A minibinder against a FeS cluster biogenesis domain-containing protein from Weissella

The starting design was a 69-residue minibinder that rested against a Weissella FeS cluster biogenesis domain-containing protein, mainly through its second and third helices. All structures and binding effects here were computed, and none was measured by experiment.

Target sequence: MYLTFSDTALQRISPLVTTDTRIALDLDDGVGPFSNSATCTFDVAFNLVLCQASDLSDDFNMTIDSDLGPVYIKDYTTEQLDSALNLDVDHYLRYKLSGPSGILDPNVTLRNLQPVG

Starting design: FKTPEEYARFLIESLFKNGFSRREYFKESGKFVRFAIKHSGYKIIEARKLFKKVLLEVLAERGLTESDV

A model of the two together, with the target as the first chain:
Amino acid sequence: MYLTFSDTALQRISPLVTTDTRIALDLDDGVGPFSNSATCTFDVAFNLVLCQASDLSDDFNMTIDSDLGPVYIKDYTTEQLDSALNLDVDHYLRYKLSGPSGILDPNVTLRNLQPVG
Amino acid sequence: FKTPEEYARFLIESLFKNGFSRREYFKESGKFVRFAIKHSGYKIIEARKLFKKVLLEVLAERGLTESDV
């Protein structure tokens, strides 16, 4: 399973990534530290999270390969994904996750949880 | 199953029989979506909406809402 970032997505995201950064693709289902359980409506939505290794709970137990290195997922997230994934940016600067099955999420939220400075 | 709605209902009712959780809901949602795409020509977003619609119908039959689960 591989996540490709478009050139525009890389330009926006790679300046935020260091050797200390961990990247997660979070299914926003109320499980784990990045999901919003208080507002979950059973809609399928994803967060792309930039964090520290210490932020990852045991729920993030699987990785997929990407242009920016390993991307952590909760293992059952694979049921909502394709084996080939693309993250693009639209003209409103929204992130879109897609694969051979079509658009998986037209508005992925980028969350940078890394400490400032 | 004759329709995607019948399969969705089977999966949703099985979730309640076996102990409902958000984790299991999203796993079964993924199974349903792949079935609906392959066998009925659904788009992913349409299939997800149908699965959620069936969840809400089953909840209503049990006197529940989204916030109760």

The target's loop residue Phe42 was surrounded by the binder's Phe20, Arg22, Tyr25, Phe26, Leu55, Glu66 and Val69. On helix 2, Arg23 and Lys27 lay against target Tyr76, and Arg34 formed a salt bridge with target Glu79. On helix 3, Ile44 met target Ser101 and Leu104, Arg48 reached target Val44 and Leu104, and Lys52 paired with target Asp43. Each trial modified the best design so far, called the parent.

1. Changing glycine 30 to arginine lowered computed binding. Gly30, on helix 2, had only grazed target Glu79 and Gln80, and the variant could not be placed reliably on the target. There may have been too little room for a long side chain, even with an acid nearby. The parent was kept.

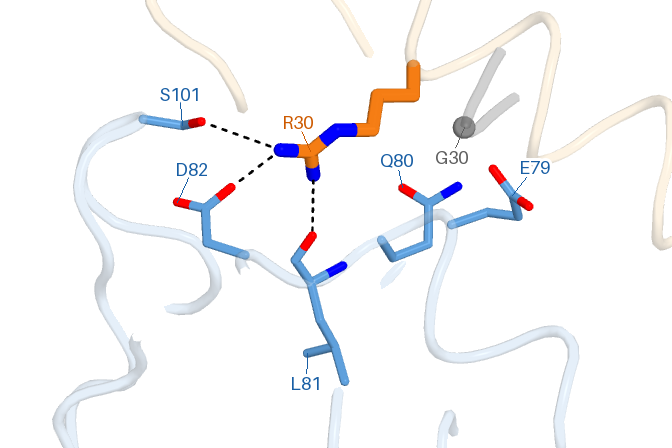
Glycine 30 to arginine near target Glu79 and Gln80, with the old residue gray, the new side chain orange and the target's residues blue. The close-ups each come from a single predicted structure, whose polar contacts are dashed; the text counts only contacts that most of the models share.

2. Phenylalanine 26 to alanine, together with leucine 55 to lysine, gave a predicted loss. Phe26 had lain against target Leu27, Asp29, Phe42 and Val44, and Leu55 against Phe42. No dependable bound arrangement emerged for the variant. Removing hydrophobic cover from Phe42 was a plausible cause, but the effects of the two replacements could not be separated.

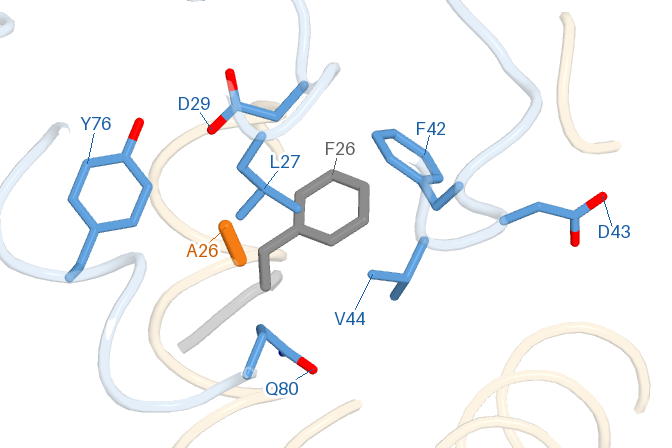
Phenylalanine 26 to alanine, with target Leu27, Asp29, Phe42 and Val44.

3. Phenylalanine 26 to methionine left computed binding about the same. Methionine kept the contacts with target Leu27 and Asp29 and the hydrogen bond from its own backbone to Gln80, while exchanging Phe42 and Val44 for Tyr76. Binder Lys27 also reached target Glu79. A flexible hydrophobic chain apparently could stand in for the ring, but Phe26 was retained.

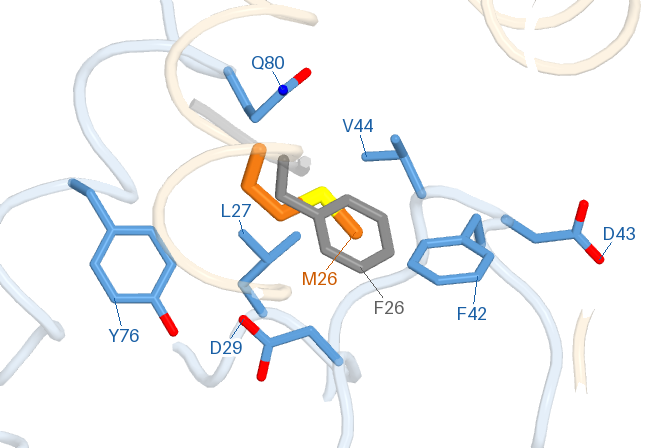
Phenylalanine 26 to methionine, with target Leu27, Asp29, Phe42 and Tyr76.

4. Arginine 48 to asparagine produced a predicted gain. Both residues touched target Val44 from helix 3, but where arginine had hydrogen-bonded to the backbone of target Leu104, asparagine bonded to Gln80. Binder Arg22 shifted from target Cys40 to Asp29, and Phe26 met target Asp43. A short, neutral amide may have suited this partly nonpolar site better than a long, charged chain. The variant became the parent.

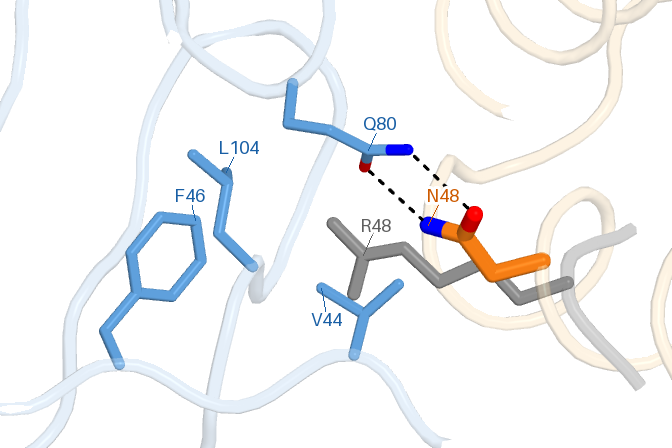
Arginine 48 to asparagine, with target Val44, Gln80 and Leu104.

5. With phenylalanine 20 changed to alanine, the design was predicted to bind worse. The ring had leaned on target Phe42 from a binder loop, whereas alanine made no lasting contact. Binder Lys43 and Ile44 gained contacts with target Ser101 and Leu81, respectively, which apparently did not make up for the missing aromatic surface.

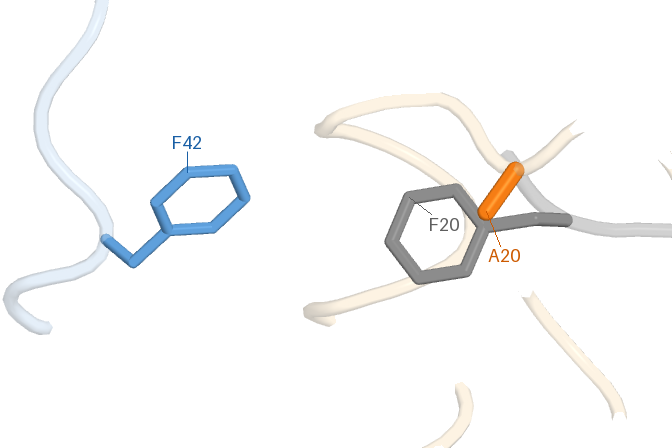
Phenylalanine 20 to alanine beside target Phe42.

6. Tyrosine 25 to leucine and serine 29 to alanine were made together, and computed binding went up. Leu25 kept tyrosine's contact with target Phe42 and added Cys40. Ala29 gave up serine's hydrogen bond to target Gln80 and settled against Phe42. Binder Phe20 and Arg22 moved from Phe42 to Cys40, and Arg22 bonded to the backbone of target Thr39. The pair may have formed a snugger nonpolar seat for Phe42, though neither replacement was tested alone. Both were carried forward.

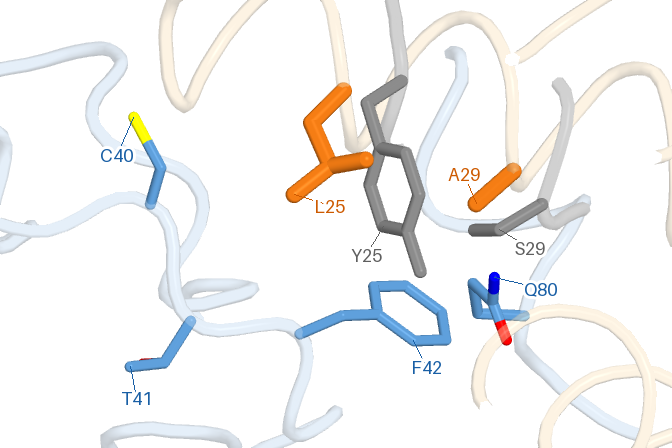
Tyrosine 25 to leucine and serine 29 to alanine, with target Cys40, Phe42 and Gln80.

7. A design combining arginine 22 to histidine with isoleucine 45 to tryptophan underperformed the parent in silico. Arg22 had formed a salt bridge with target Asp28 and hydrogen bonds to the backbone of Asp28, Asn36, Thr39 and Thr41. Of these, histidine kept only the bonds to the threonines. Ile45 had rested on target Ile103, which tryptophan merely brushed. Either histidine's shorter reach or tryptophan's bulk could have been responsible.

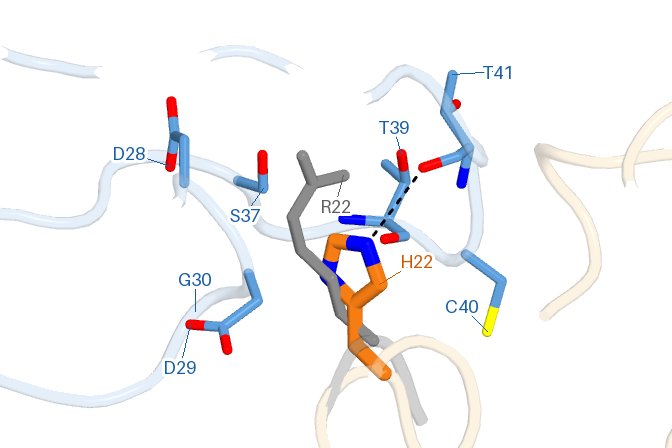
Arginine 22 to histidine, with target Asp28, Thr39 and Thr41.

8. Arginine 34 to tyrosine caused a large predicted loss. Arg34 had lain along target Glu79 and hydrogen-bonded to its backbone, while tyrosine found no stable partner. This acidic part of the target probably favored a flexible, positively charged hydrogen-bond donor over a stiff, neutral ring.

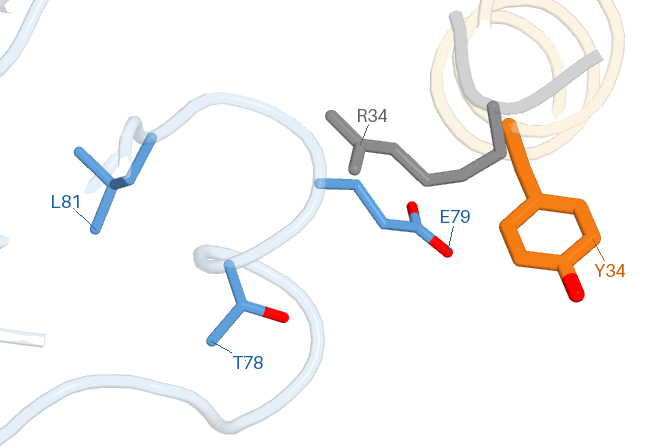
Arginine 34 to tyrosine, with target Thr78, Glu79 and Leu81.

9. Isoleucine 37 to arginine made little difference to computed binding. Ile37, on helix 2, had made no persistent contact, and arginine only skimmed target Thr78, Glu79, Leu81 and Asp82. Binder Arg34 traded its packing and backbone bond with Glu79 for a salt bridge. The added charge seemed too peripheral to help, and the parent stayed.

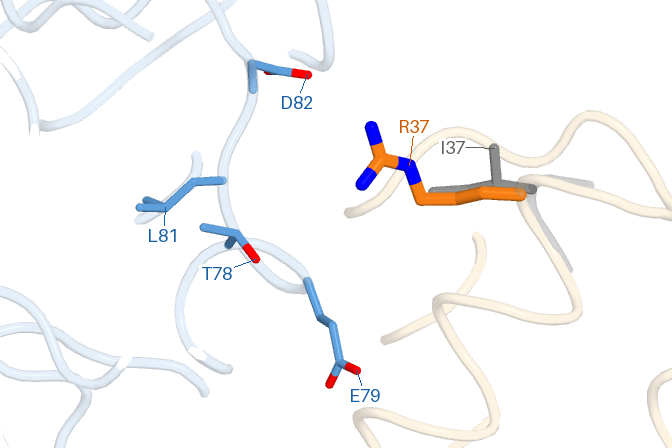
Isoleucine 37 to arginine, with target Thr78, Glu79, Leu81 and Asp82.

10. After arginine 22 was changed to lysine, computed binding went down. Lysine preserved the salt bridge with target Asp28 and the bonds to the backbone of Asp28 and Asn36, but lost the hydrogen bonds to Thr39 and Thr41. Charge alone seemed insufficient: arginine's broad guanidinium group can bridge more acceptors than lysine's amine.

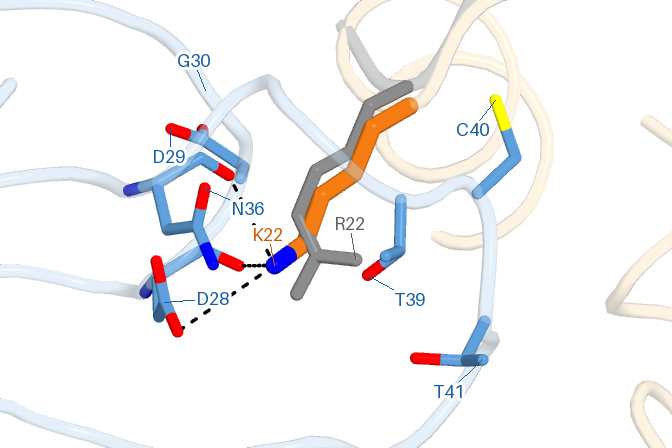
Arginine 22 to lysine, with target Asp28, Asn36, Thr39 and Thr41.

11. Glutamate 66 to lysine resulted in a predicted loss. From its binder loop, Glu66 had touched target Thr41 and hydrogen-bonded to the backbone of Phe42, whereas lysine simply lay against Phe42. Binder Arg22 lost its salt bridge with target Asp28, while Arg23 gained one with target Asp59. The missing bond at position 66 may have mattered, since lysine cannot accept a hydrogen bond as a carboxylate can.

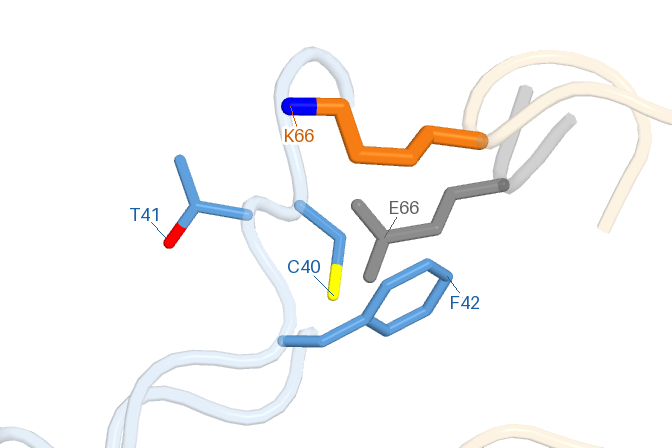
Glutamate 66 to lysine near target Thr41 and Phe42, with the old binder laid onto the new pose.

12. Arginine 22 to tyrosine roughly matched the parent in silico. Tyrosine gave up arginine's polar network, but lay along target Thr39, Cys40 and Thr41 and hydrogen-bonded to the Cys40 backbone. Ring packing with a polar anchor appeared to compensate in this setting. Arg22 was retained.

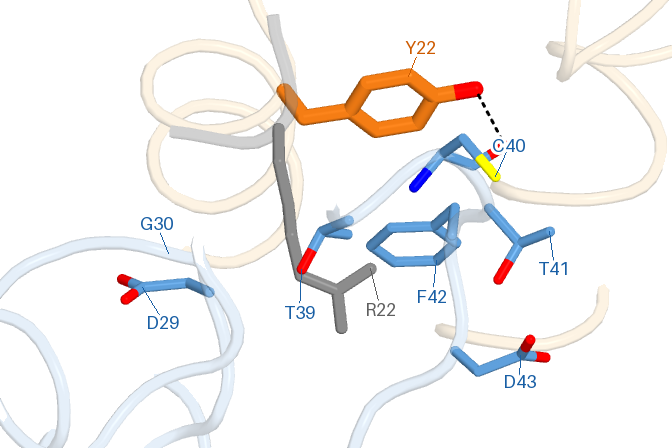
Arginine 22 to tyrosine, with target Thr39, Cys40 and Thr41.

13. Arginine 22 to phenylalanine sent computed binding sharply down. The ring made none of arginine's hydrogen bonds and scarcely reached target Asp29 and Thr39. Binder Phe20 also lost target Cys40, and Ile44 lost target Gln80. Because phenylalanine is tyrosine without the hydroxyl, the comparison suggested that this target loop needed a hydrogen-bonding partner.

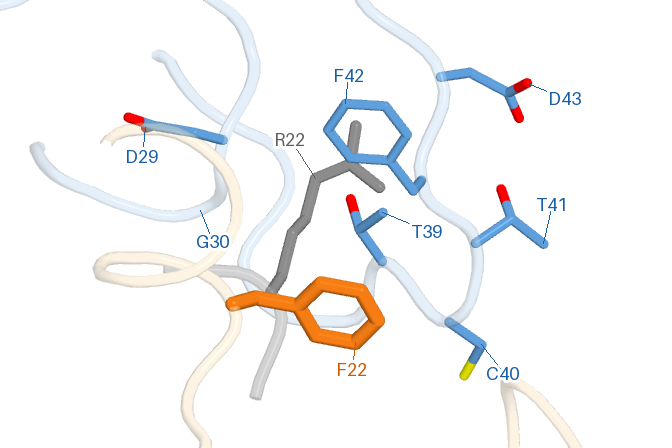
Arginine 22 to phenylalanine, with target Asp29, Thr39 and Cys40.

14. With isoleucine 45 changed to methionine, the design was predicted to bind better. Met45 kept the contact with target Ile103 and extended to Pro106, so its longer, unbranched chain probably covered this nonpolar patch more fully. Elsewhere, binder Arg23 gained a salt bridge with target Asp59 and contact with Tyr76, while Arg22 released target Asp28 and bonded to the Asp29 backbone. This design became the parent.

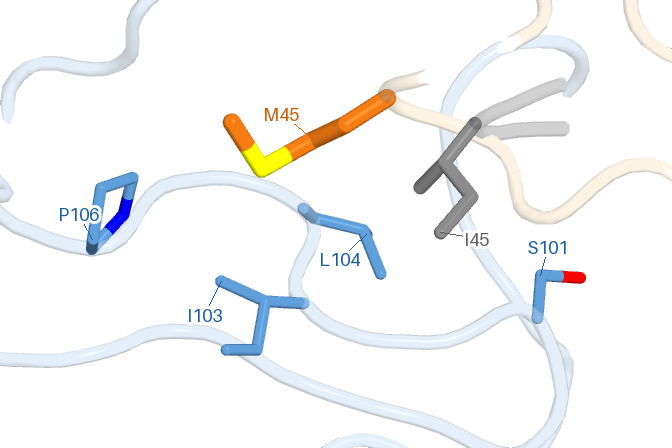
Isoleucine 45 to methionine, with target Ile103 and Pro106.

15. Arginine 22 to tyrosine, repeated on the new parent, underperformed in silico. Arginine had hydrogen-bonded to the target backbone at Asp29 and Thr41; tyrosine did so at Cys40, Thr41 and Phe42. Binder Arg23, however, lost target Tyr76, and Leu55 lost target Phe42. The cost may have lain in those other contacts, which would explain how a replacement tolerated in one parent could be unfavorable in another.

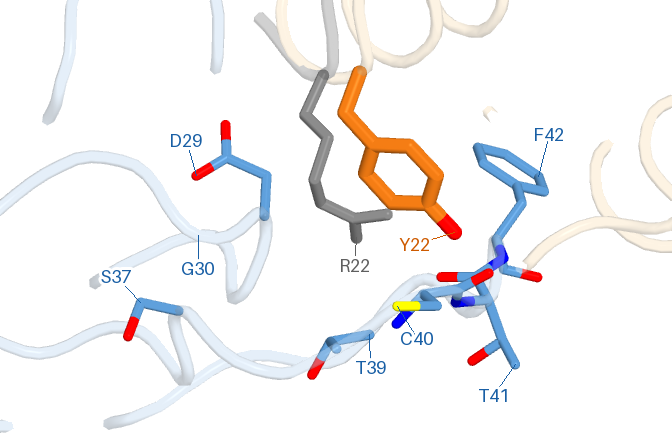
Arginine 22 to tyrosine, with target Asp29, Cys40, Thr41 and Phe42.

16. Lysine 43 to isoleucine brought a large predicted loss. This binder loop residue had made only glancing contact with target Pro100, Ser101 and Gly102, and isoleucine just grazed Ser101, so the local contacts did not explain the size of the effect. It may have been indirect, as binder Arg34 lost its bonds to target Leu81 and Asp82, and Ile44 lost target Gln80.

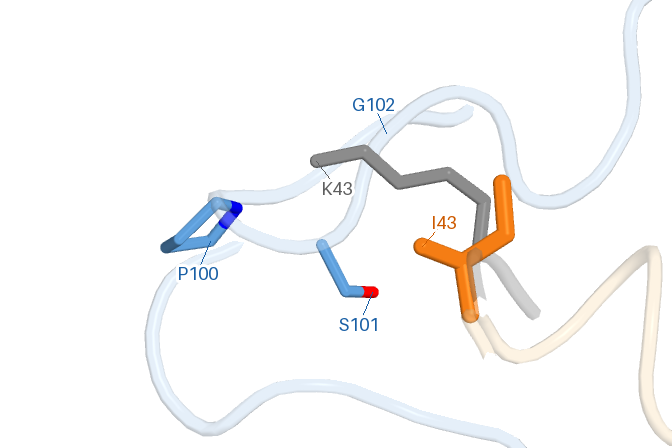
Lysine 43 to isoleucine, with target Pro100, Ser101 and Gly102.

17. Phenylalanine 51 to tyrosine reduced computed binding. Either ring met target Phe42 from helix 3, but in the variant binder Arg22 lost its bond to the target's Asp29 backbone, and Arg23 lost target Asp59 and Tyr76. A hydroxyl is costly to bury without a partner, and it may have disturbed the nonpolar cluster around Phe42.

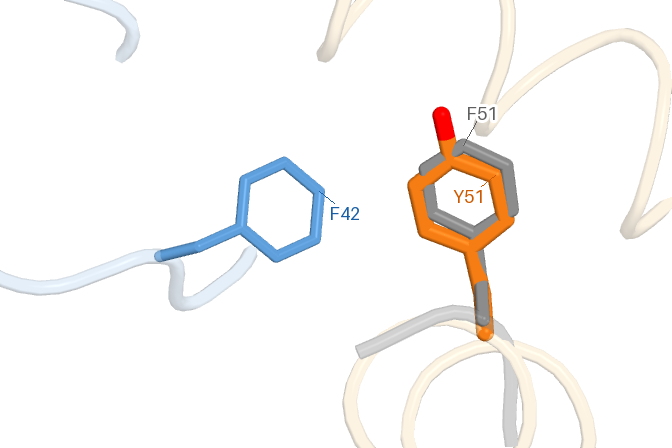
Phenylalanine 51 to tyrosine beside target Phe42.

18. When arginine 34 was changed to histidine, the design was predicted to bind far worse. Arg34 had formed a salt bridge with target Asp82 and hydrogen bonds to Ser101 and the backbone of Glu79 and Leu81. Histidine, shorter and mostly uncharged, hardly reached Glu79. As with tyrosine, a ring seemed unable to supply arginine's reach and charge.

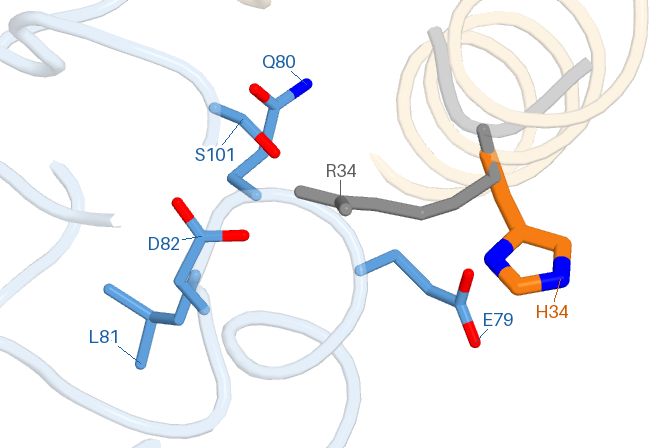
Arginine 34 to histidine, with target Glu79, Leu81, Asp82 and Ser101.

The best design was that of trial 14, which was predicted to bind far better than the start. It carried tyrosine 25 to leucine, serine 29 to alanine, isoleucine 45 to methionine and arginine 48 to asparagine, and its interface was modelled with confidence.

Final design: FKTPEEYARFLIESLFKNGFSRRELFKEAGKFVRFAIKHSGYKIMEANKLFKKVLLEVLAERGLTESDV

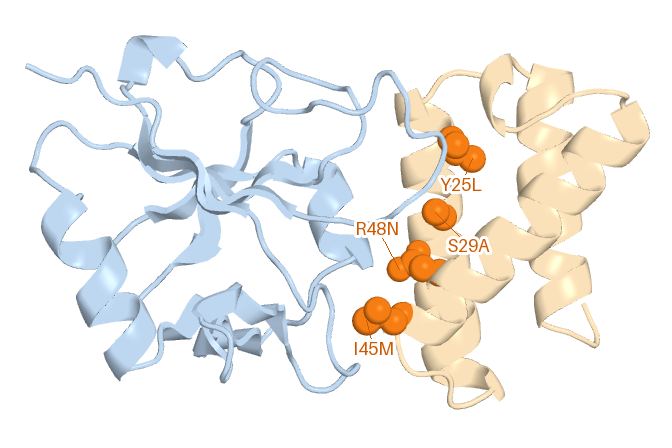
The whole final complex, with the target pale blue, the binder pale orange and the side chains that differ from the start as orange spheres.

The predictions favored a binder that enclosed target Phe42 in nonpolar side chains, here Leu25, Phe26, Ala29, Phe51 and Leu55, with Lys52 pairing with the neighboring target Asp43. Methionine was tolerated at binder position 26 in the starting design. Along helix 3, they favored hydrophobic Ile44 and Met45 against target Ile103, Leu104 and Pro106, and a short amide at position 48 facing target Gln80.

Around this core, the predictions favored arginine at binder position 34, toward target Glu79 and Asp82, and a hydrogen-bond donor at position 22, most dependably arginine, toward the target's loop backbone. They argued against tyrosine or histidine at binder position 34, phenylalanine or lysine at 22, arginine at 30, a hydroxyl on Phe51, trimming Phe20 and reversing the charge of Glu66. They also strongly preferred lysine to isoleucine at binder position 43, although that residue hardly met the target.